Researcher: What is the target, and where is its site?

Modeller: It is a glycosyltransferase from Pseudomonadota, possibly a single domain. The site is mostly helical, formed largely by stretches near both ends of the chain. Every structure and binding outcome here is computed, not measured.

Researcher: The target sequence is: MVFPADGHIAVFTKPPVPGLVKTRLVAALGAHGAAAMHEHLLVRTLRTVTGTGASASLWIAGDTADAALRACTDEFALPVHRQTGDDLGQRMAAALRASLGTYRRVLLIGSDCPVLTTAHLHEAADRLDHDTPAVFIPAEDGGYVLVGVFATPDEHLATLLHAAFHDIPWSTAHVMRITRERLAAARVHWAELPPLWDIDRPEDLTRLRDTLR

The starting binder, a nanobody numbered sequentially along its chain, is: EVQLVESGGGLVQPGGSLRLSCAASGRTDDDLNMAWFRQAPGQEREFVAGIISEFGIKLYADSVRGRFTNSRDNSKNTLYLQMNSLRAEDTAVYYCAAGNGFNVDEWIRSGAWAYWGQGTLVTVSS

In silico complex, binder last:
């Protein structure tokens, strides 16, 4: 399966700094263990992304020159950008708008989902077209692990990005529900794939162990 | 009781490569974390690399990151250290260590590890 030539995958992450990543795992793993888990998941994600053969880029919340970040990401030879915007919604909208200047299908993903596959990425890209300009893979915790956008005329794109990303209560269980409500109110069509899950809390470690077996 | 036996040390030129092995035997399980330490003459033992066995998550000292790769073959209870781009300062006796602790912040301390091998000498010299 070949990823669309007009498609792009933007990966959002932050440097694996002990004490600043996976903080809910620090009691279980220590600050360095939690940072190593973050790095492990990031590298796993980048292997999946590059395994599609797609154009891809890395978008950093924080220091793009961080030594630990470069040590684990340089082998993938991806363009590196700094996330810009006051909240997660603004940062995602900015990255999507920048990438849609060159690509017609843009997927945006985090680095915390250990079960995201090349098949998920291909299917998400395939769902995007003029009639269905948005796609999501929901997360079981009430957010999503992937959002994708199809290039539409500027006024339609502005409506979509505002509905999807403006004034969303990020980091809550209500993110996907409110996003659906906003898109419906804006008359924006979207598709969803079945939900996946992220590593965030200690109970997720048991599930990860079972997955890696 | 866990027994650890290192092998694969030797003499290599700068820029060269070596692969160390640590065979574990006795009472072992999937939760036994393993690590490599090294000790140069006149220095204290220093942490080189470790693995959280339950998840296969690998950690490295900054001085070896990008050059050394840690891995474990659970079917053989063997820990490996692939050392590439070797430098003179990598010259040391390399030790395998094992223990059950999960708190990785304590791993740099040799006292955090219950079981130790006898060591294998790596010499990097032109």
């Amino acid at each position: 399966m070949v990823f669309p030539a007009d498609g792009h995958i933007a990966v959002f992450t932050k440097p694996p700094v002990p004490g600043l990543v996976k903080t809910r795992l620090v009691a279980a793993l220590g600050a360095h263990g939690a940072a190593a888990m973050h790095e492990h998941l990031l590298v796993r994600t980048l292997r999946t992304v590059t395994g599609t053969g797609a154009s891809a880029s890395l978008w950093i919340a924080g220091d793009t020159a961080d030594a630990a970040l470069r040590a684990c990401t340089d082998e993938f030879a991806l363009p590196v950008h700094r996330q810009t915007g006051d909240d997660l919604g603004q940062r995602m909208a900015a990255a999507l708008r920048a990438s849609l200047g060159t690509y017609r299908r843009v997927l945006l993903i985090g680095s915390d989902c250990p079960v995201l596959t090349t098949a998920h990425l291909h299917e998400a890209a395939d769902r995007l077209d003029h009639d269905t300009p948005a796609v999501f893979i929901p997360a079981e915790d009430g957010g999503y692990v992937l959002v994708g956008v199809f290039a539409t005329p500027d006024e339609h794109l502005a409506t979509l990005l505002h509905a999807a990303f403006h004034d969303i209560p990020w980091s809550t269980a209500h993110v996907m529900r409110i996003t659906r409500e906003r898109l419906a109110a804006a008359r924006v069509h979207w598709a969803e794939l079945p939900p996946l899950w992220d590593i965030d809390r200690p109970e997720d470690l048991t599930r990860l162990r079972d997955t890696l077996r | 009781e866990v027994q650890l036996v290192e092998s694969g040390g030797g003499l290599v030129q700068p820029g060269g490569s070596l692969r160390l092995s640590c065979a574990a035997s006795g009472r072992t399980d999937d939760d036994l974390n393993m690590a490599w330490f090294r000790q140069a003459p006149g220095q204290e033992r220093e942490f080189v690399a470790g693995i959280i066995s339950e998840f296969g998550i690998k950690l490295y000292a900054d001085s070896v990151r990008g050059r050394f790769t840690n891995s474990r073959d659970n079917s053989k209870n063997t820990l490996y250290l692939q050392m590439n781009s070797l430098r003179a300062e990598d010259t040391a006796v390399y030790y395998c260590a094992a223990g059950n602790g999960f708190n990785v912040d304590e791993w740099i301390r040799s006292g955090a590890w219950a079981y130790w091998g006898q060591g294998t000498l790596v010499t990097v010299s032109s």

In CDR3, Val104 rests against target His32 and Gly33 and shares a backbone hydrogen bond with Leu29. Could V104M weaken the interaction?

Modeller: Unlikely; it is predicted to strengthen it. Met104 keeps those contacts and adds target Ala36, probably through its longer, flexible side chain. This becomes the baseline, the best design so far, on which edits build.

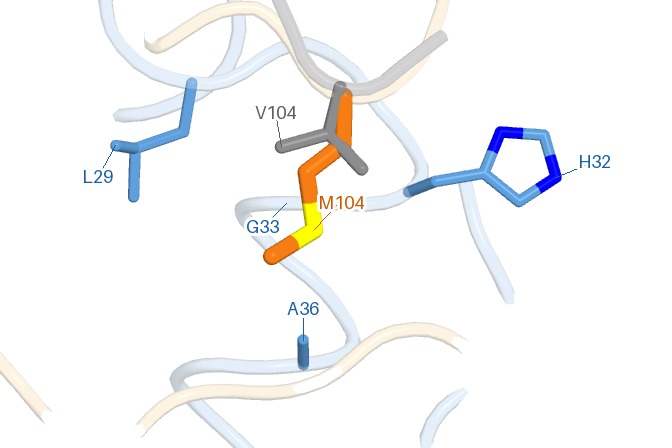
V104M, old side chain gray and new orange, with target Leu29, His32, Gly33 and Ala36 in blue. Only one of the repeated predictions is pictured each time, with dashes for its possible hydrogen bonds; the text goes by what most predictions agree on, which may be fewer bonds.

Researcher: CDR2's Gly56 grazes target His40, and CDR3's Asn103 grazes target Ala28, Leu29 and Gly30. Would G56N with N103S make a stronger or weaker binder?

Modeller: Much weaker, as modelled. Neither new residue holds a contact, the binder shifts, and its Met104 loses the backbone hydrogen bond. Either edit might disturb loop shape.

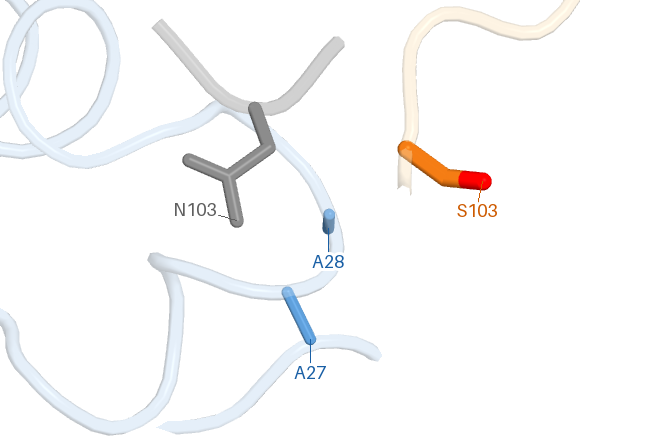
N103S near target Ala27 and Ala28, with the old binder overlaid on the new pose.

Researcher: CDR3's Asp105 lies against target Gly30 and Ala31, hydrogen-bonding to the Ala31 and His32 backbone and the His32 side chain. What's the verdict on D105H plus G56T, beside target His40?

Modeller: Unfavorable: much weaker predicted binding. No reliable pose emerges, so contacts cannot explain it.

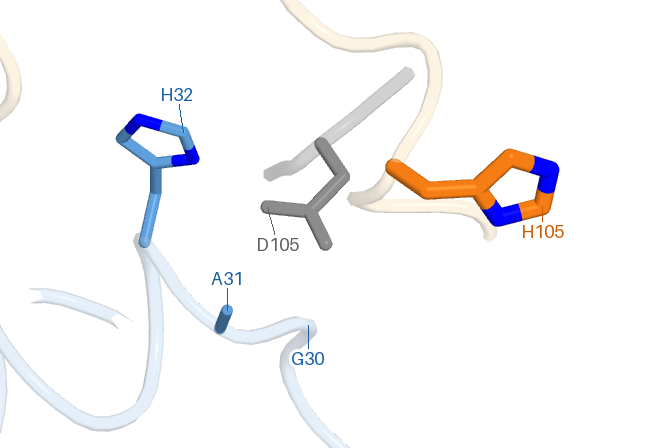
D105H overlaid on the earlier pose, near target Gly30, Ala31 and His32.

Researcher: In CDR2, Ile52 skims target Leu29, while Ile57 sits against target Ala36, Met37 and His40. With I52L and I57L, is binding tightened or loosened?

Modeller: Tightened, the prediction suggests. Both leucines keep the same partners; binder Phe102 gains target Leu29, while binder Met104 loses target Ala36. Leucine's shape may fit better, though neither edit is isolated. Both join the baseline.

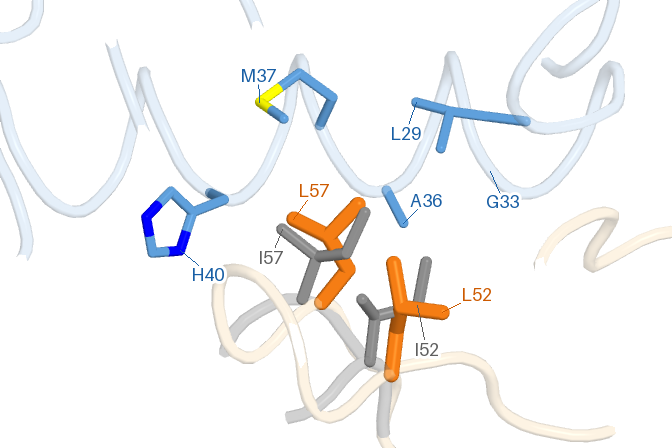
I52L and I57L with target Leu29, Ala36, Met37 and His40.

Researcher: What does D105T alone, replacing the aspartate bonded to target Ala31 and His32, do to the complex's strength?

Modeller: It is predicted to weaken it greatly. Thr105 loses those bonds and leans on target Leu29 as the pose shifts. Aspartate probably caps the start of a target helix, where exposed backbone NH groups welcome negative charge.

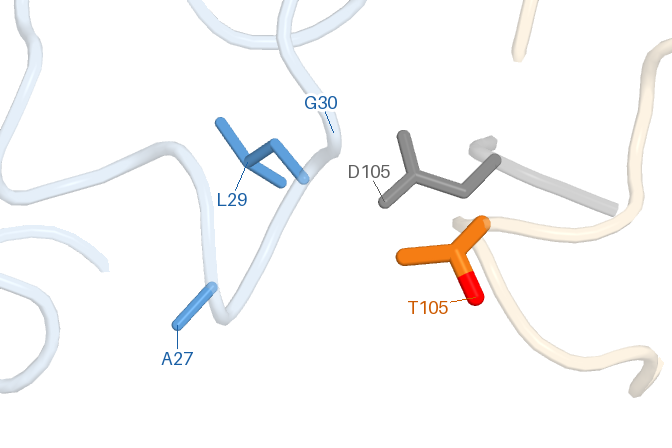
D105T near target Ala27, Leu29 and Gly30, with the old binder overlaid on the new pose.

Researcher: CDR2's Phe55 touches target Met37, Leu205, Leu208, Arg209 and Leu212. Describe the change in predicted affinity from F55L.

Modeller: Predicted affinity holds about steady. Leu55 retains only target Arg209, so the contacts don't explain this tolerance. The baseline keeps phenylalanine.

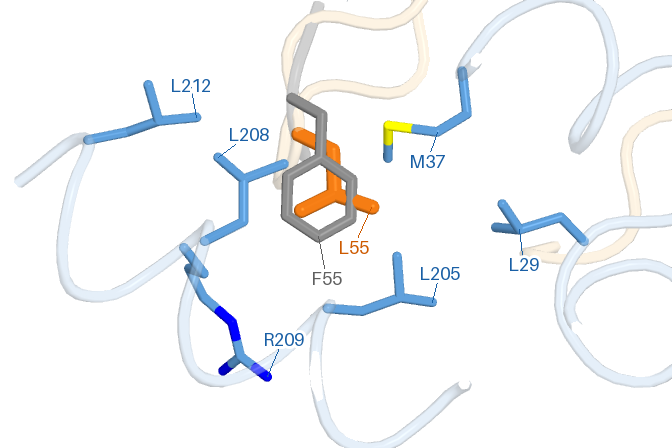
F55L with target Met37, Leu205, Leu208, Arg209 and Leu212.

Researcher: Binder Asn103 brushes target Leu29 and Gly30, and binder Asp105 bonds to the helix start. Could N103I with D105Y weaken the interaction?

Modeller: Yes, severe weakening is predicted, with no dependable pose. Bulky, neutral tyrosine probably cannot cap the helix, though N103I may contribute.

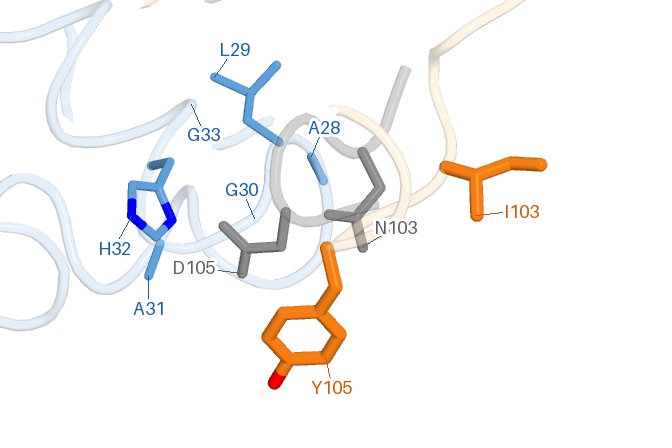
N103I and D105Y overlaid on the earlier pose, along target Ala28 through Gly33.

Researcher: Binder Leu57 covers target Ala36, Met37 and His40. If L57S were made, would you call the binder stronger or weaker?

Modeller: Far weaker, by prediction, and it finds no convincing placement. Small, polar serine probably cannot cover this largely nonpolar patch.

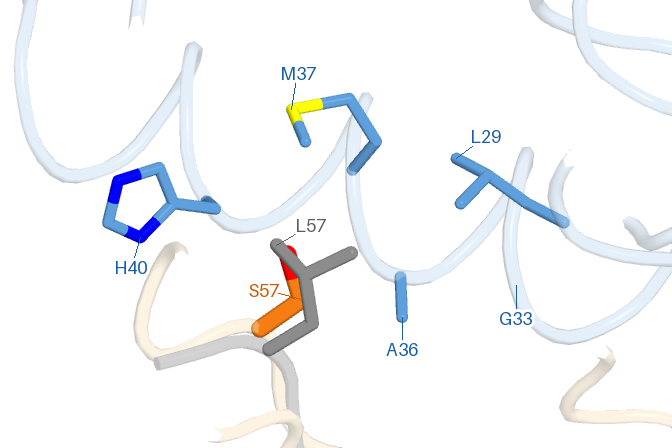
L57S with target Ala36, Met37 and His40.

Researcher: What's the binding verdict on F55L with D105S, changing the ring beside target Met37 and the aspartate at target Ala31 and His32?

Modeller: Unfavorable: computed binding is much weaker. Leu55 touches only target Arg209, while Ser105 keeps the hydrogen bonds but loses the packing. Since F55L alone changes little, aspartate's charge or fit likely matters beyond hydrogen bonding.

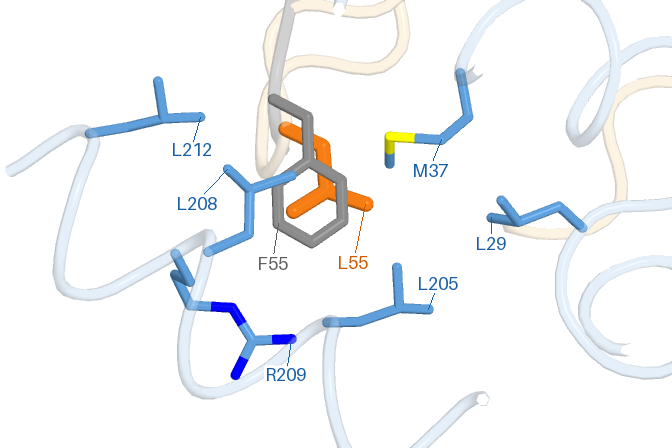
F55L beside target Met37, Leu205, Leu208 and Arg209.

Researcher: Binder Asn103 only skims target Leu29 and Gly30. With N103M, is binding tightened or loosened?

Modeller: Loosened greatly, by the look of the prediction. Met103 settles against target Leu29, but binder Phe102 loses its contact there, and binder Met104 its backbone bond. Methionine may displace its neighbours.

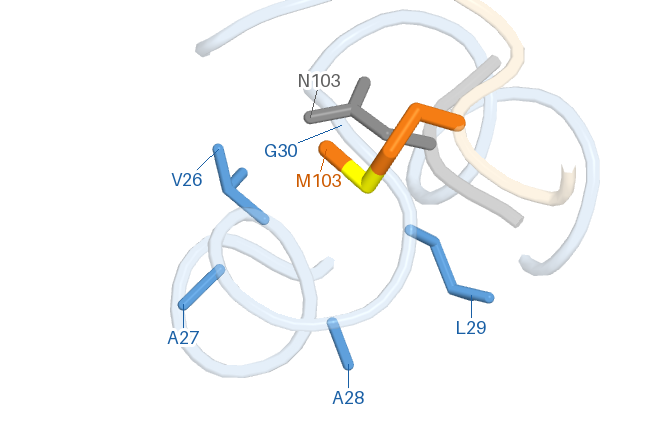
N103M along target Val26 through Gly30.

Researcher: What do G56Q, at the glycine grazing target His40, and D105H, at the aspartate holding target Ala31 and His32, do to the complex's strength?

Modeller: They weaken the modelled complex sharply. The pose shifts, Gln56 has no stable partner, and His105 bonds to the backbone of target Ala28 instead. Losing the cap is a plausible cause, though G56Q may share responsibility.

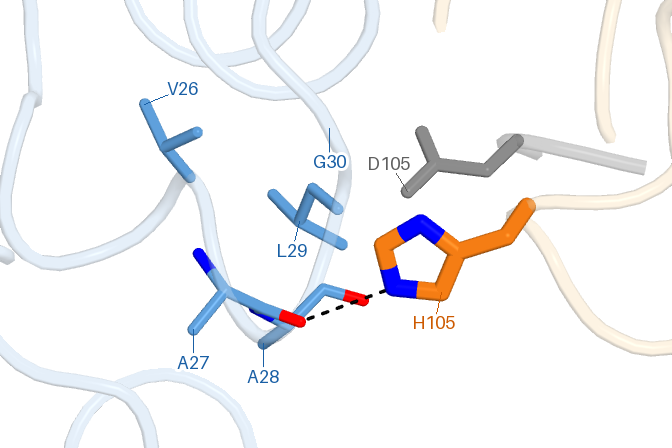
D105H near target Val26 through Gly30, with the old binder overlaid on the new pose.

Researcher: Describe the affinity change from L57T, replacing the leucine against target Ala36, Met37 and His40.

Modeller: Predicted affinity falls. Thr57 keeps those partners but presumably buries less nonpolar surface. Its methyl group may explain why it suffers less than serine.

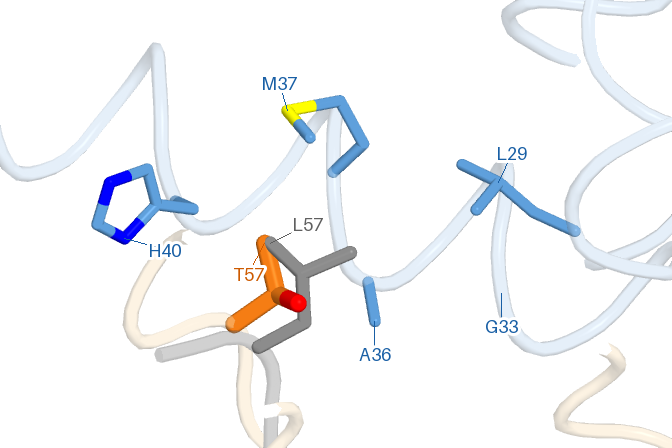
L57T with target Ala36, Met37 and His40.

Researcher: CDR2's Glu54 forms a salt bridge with target Arg209, while CDR3's Ile108 has no lasting contact. Could E54I with I108F weaken the interaction?

Modeller: Unlikely; they are expected to strengthen it. Ile54 still lies against target Arg209, without the bridge, and Phe108 reaches target His32. Aromatic packing may outweigh the lost charge pair, but either edit could be responsible. Both enter the baseline.

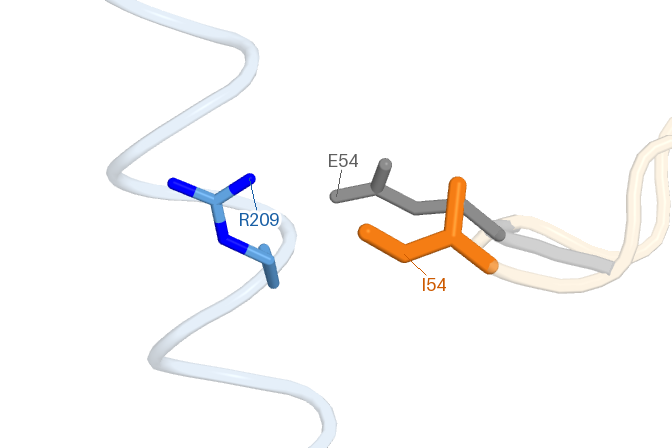
E54I beside target Arg209.

Researcher: CDR1's Asp31 has no regular target partner, and CDR3's Phe102 touches target Leu29. Would D31V with F102E give a stronger or weaker binder?

Modeller: Neither; predicted binding is comparable, and the baseline stays. Val31 remains uninvolved, while Glu102 just brushes target Ala28 and Leu29, suggesting the ring's contact is dispensable.

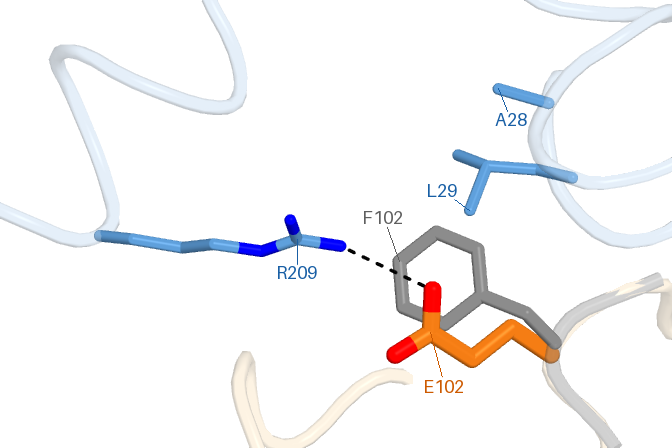
F102E with target Ala28, Leu29 and Arg209.

Researcher: Binder Gly56 skims target His40, and binder Phe108 meets target His32. What's the verdict on G56F with F108L?

Modeller: Unfavorable: weaker predicted binding. Neither replacement holds a contact, and binder framework Arg65 loses its salt bridge to target Glu39. Losing either the ring at 108 or glycine's flexibility could explain it.

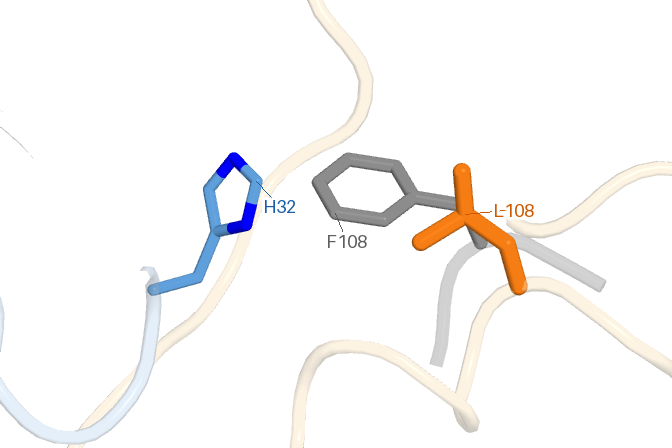
F108L beside target His32.

Researcher: Binder Ile54 rests on target Arg209, and binder Phe108 on target His32. With I54W and F108N, is binding tightened or loosened?

Modeller: Greatly loosened, as computed. Trp54 keeps target Arg209, but Asn108 loses target His32, and binder Arg65's salt bridge goes. This again hints that the ring at 108 helps, though tryptophan's bulk may also hurt.

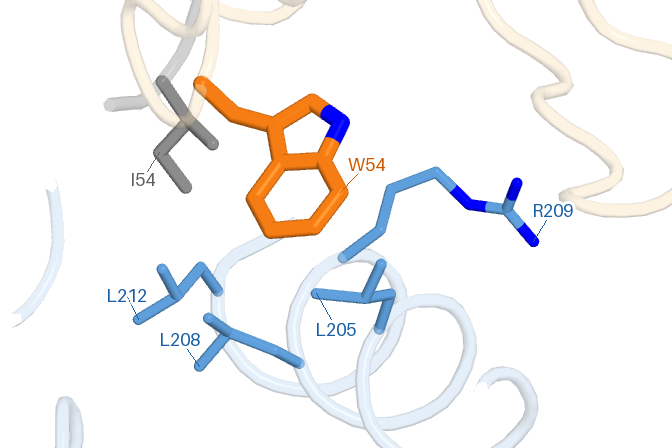
I54W near target Leu205, Leu208, Arg209 and Leu212, with the old binder overlaid on the new pose.

Researcher: Which design is best overall?

Modeller: The one carrying I52L, E54I, I57L, V104M and I108F. It is predicted to bind far better than the start, with a confidently modelled interface.

Its sequence is: EVQLVESGGGLVQPGGSLRLSCAASGRTDDDLNMAWFRQAPGQEREFVAGILSIFGLKLYADSVRGRFTNSRDNSKNTLYLQMNSLRAEDTAVYYCAAGNGFNMDEWFRSGAWAYWGQGTLVTVSS

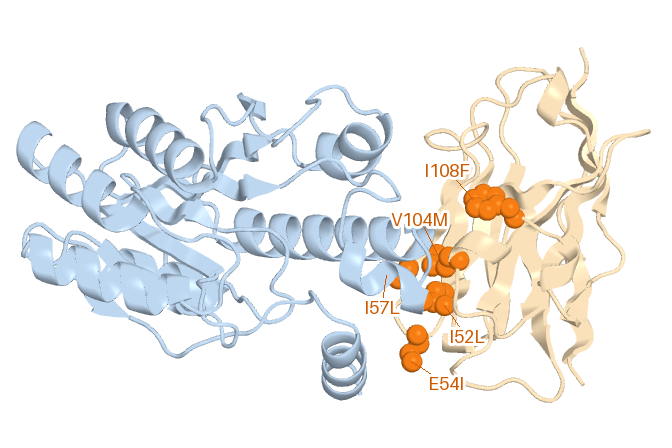
The final complex, target pale blue and binder pale orange, with side chains changed from the start as orange spheres.

Researcher: What does this target want from a binder?

Modeller: In CDR3, the predictions favor aspartate at 105 against target Ala31 and His32, and methionine at 104, with its backbone bonded to target Leu29. In CDR2, they favor a nonpolar side chain such as leucine at 57, over target Ala36, Met37 and His40. Binder Ile54 and Phe108 are favored as a pair, meeting target Arg209 and His32, while binder Arg65 supplies a salt bridge to target Glu39. Binder positions 55 and 102 appear more forgiving.

The predictions argue against replacing binder Asp105, putting small polar residues at 57, or adding bulk at 103. Binder Gly56 is prudent to keep, although its replacements all come with other edits.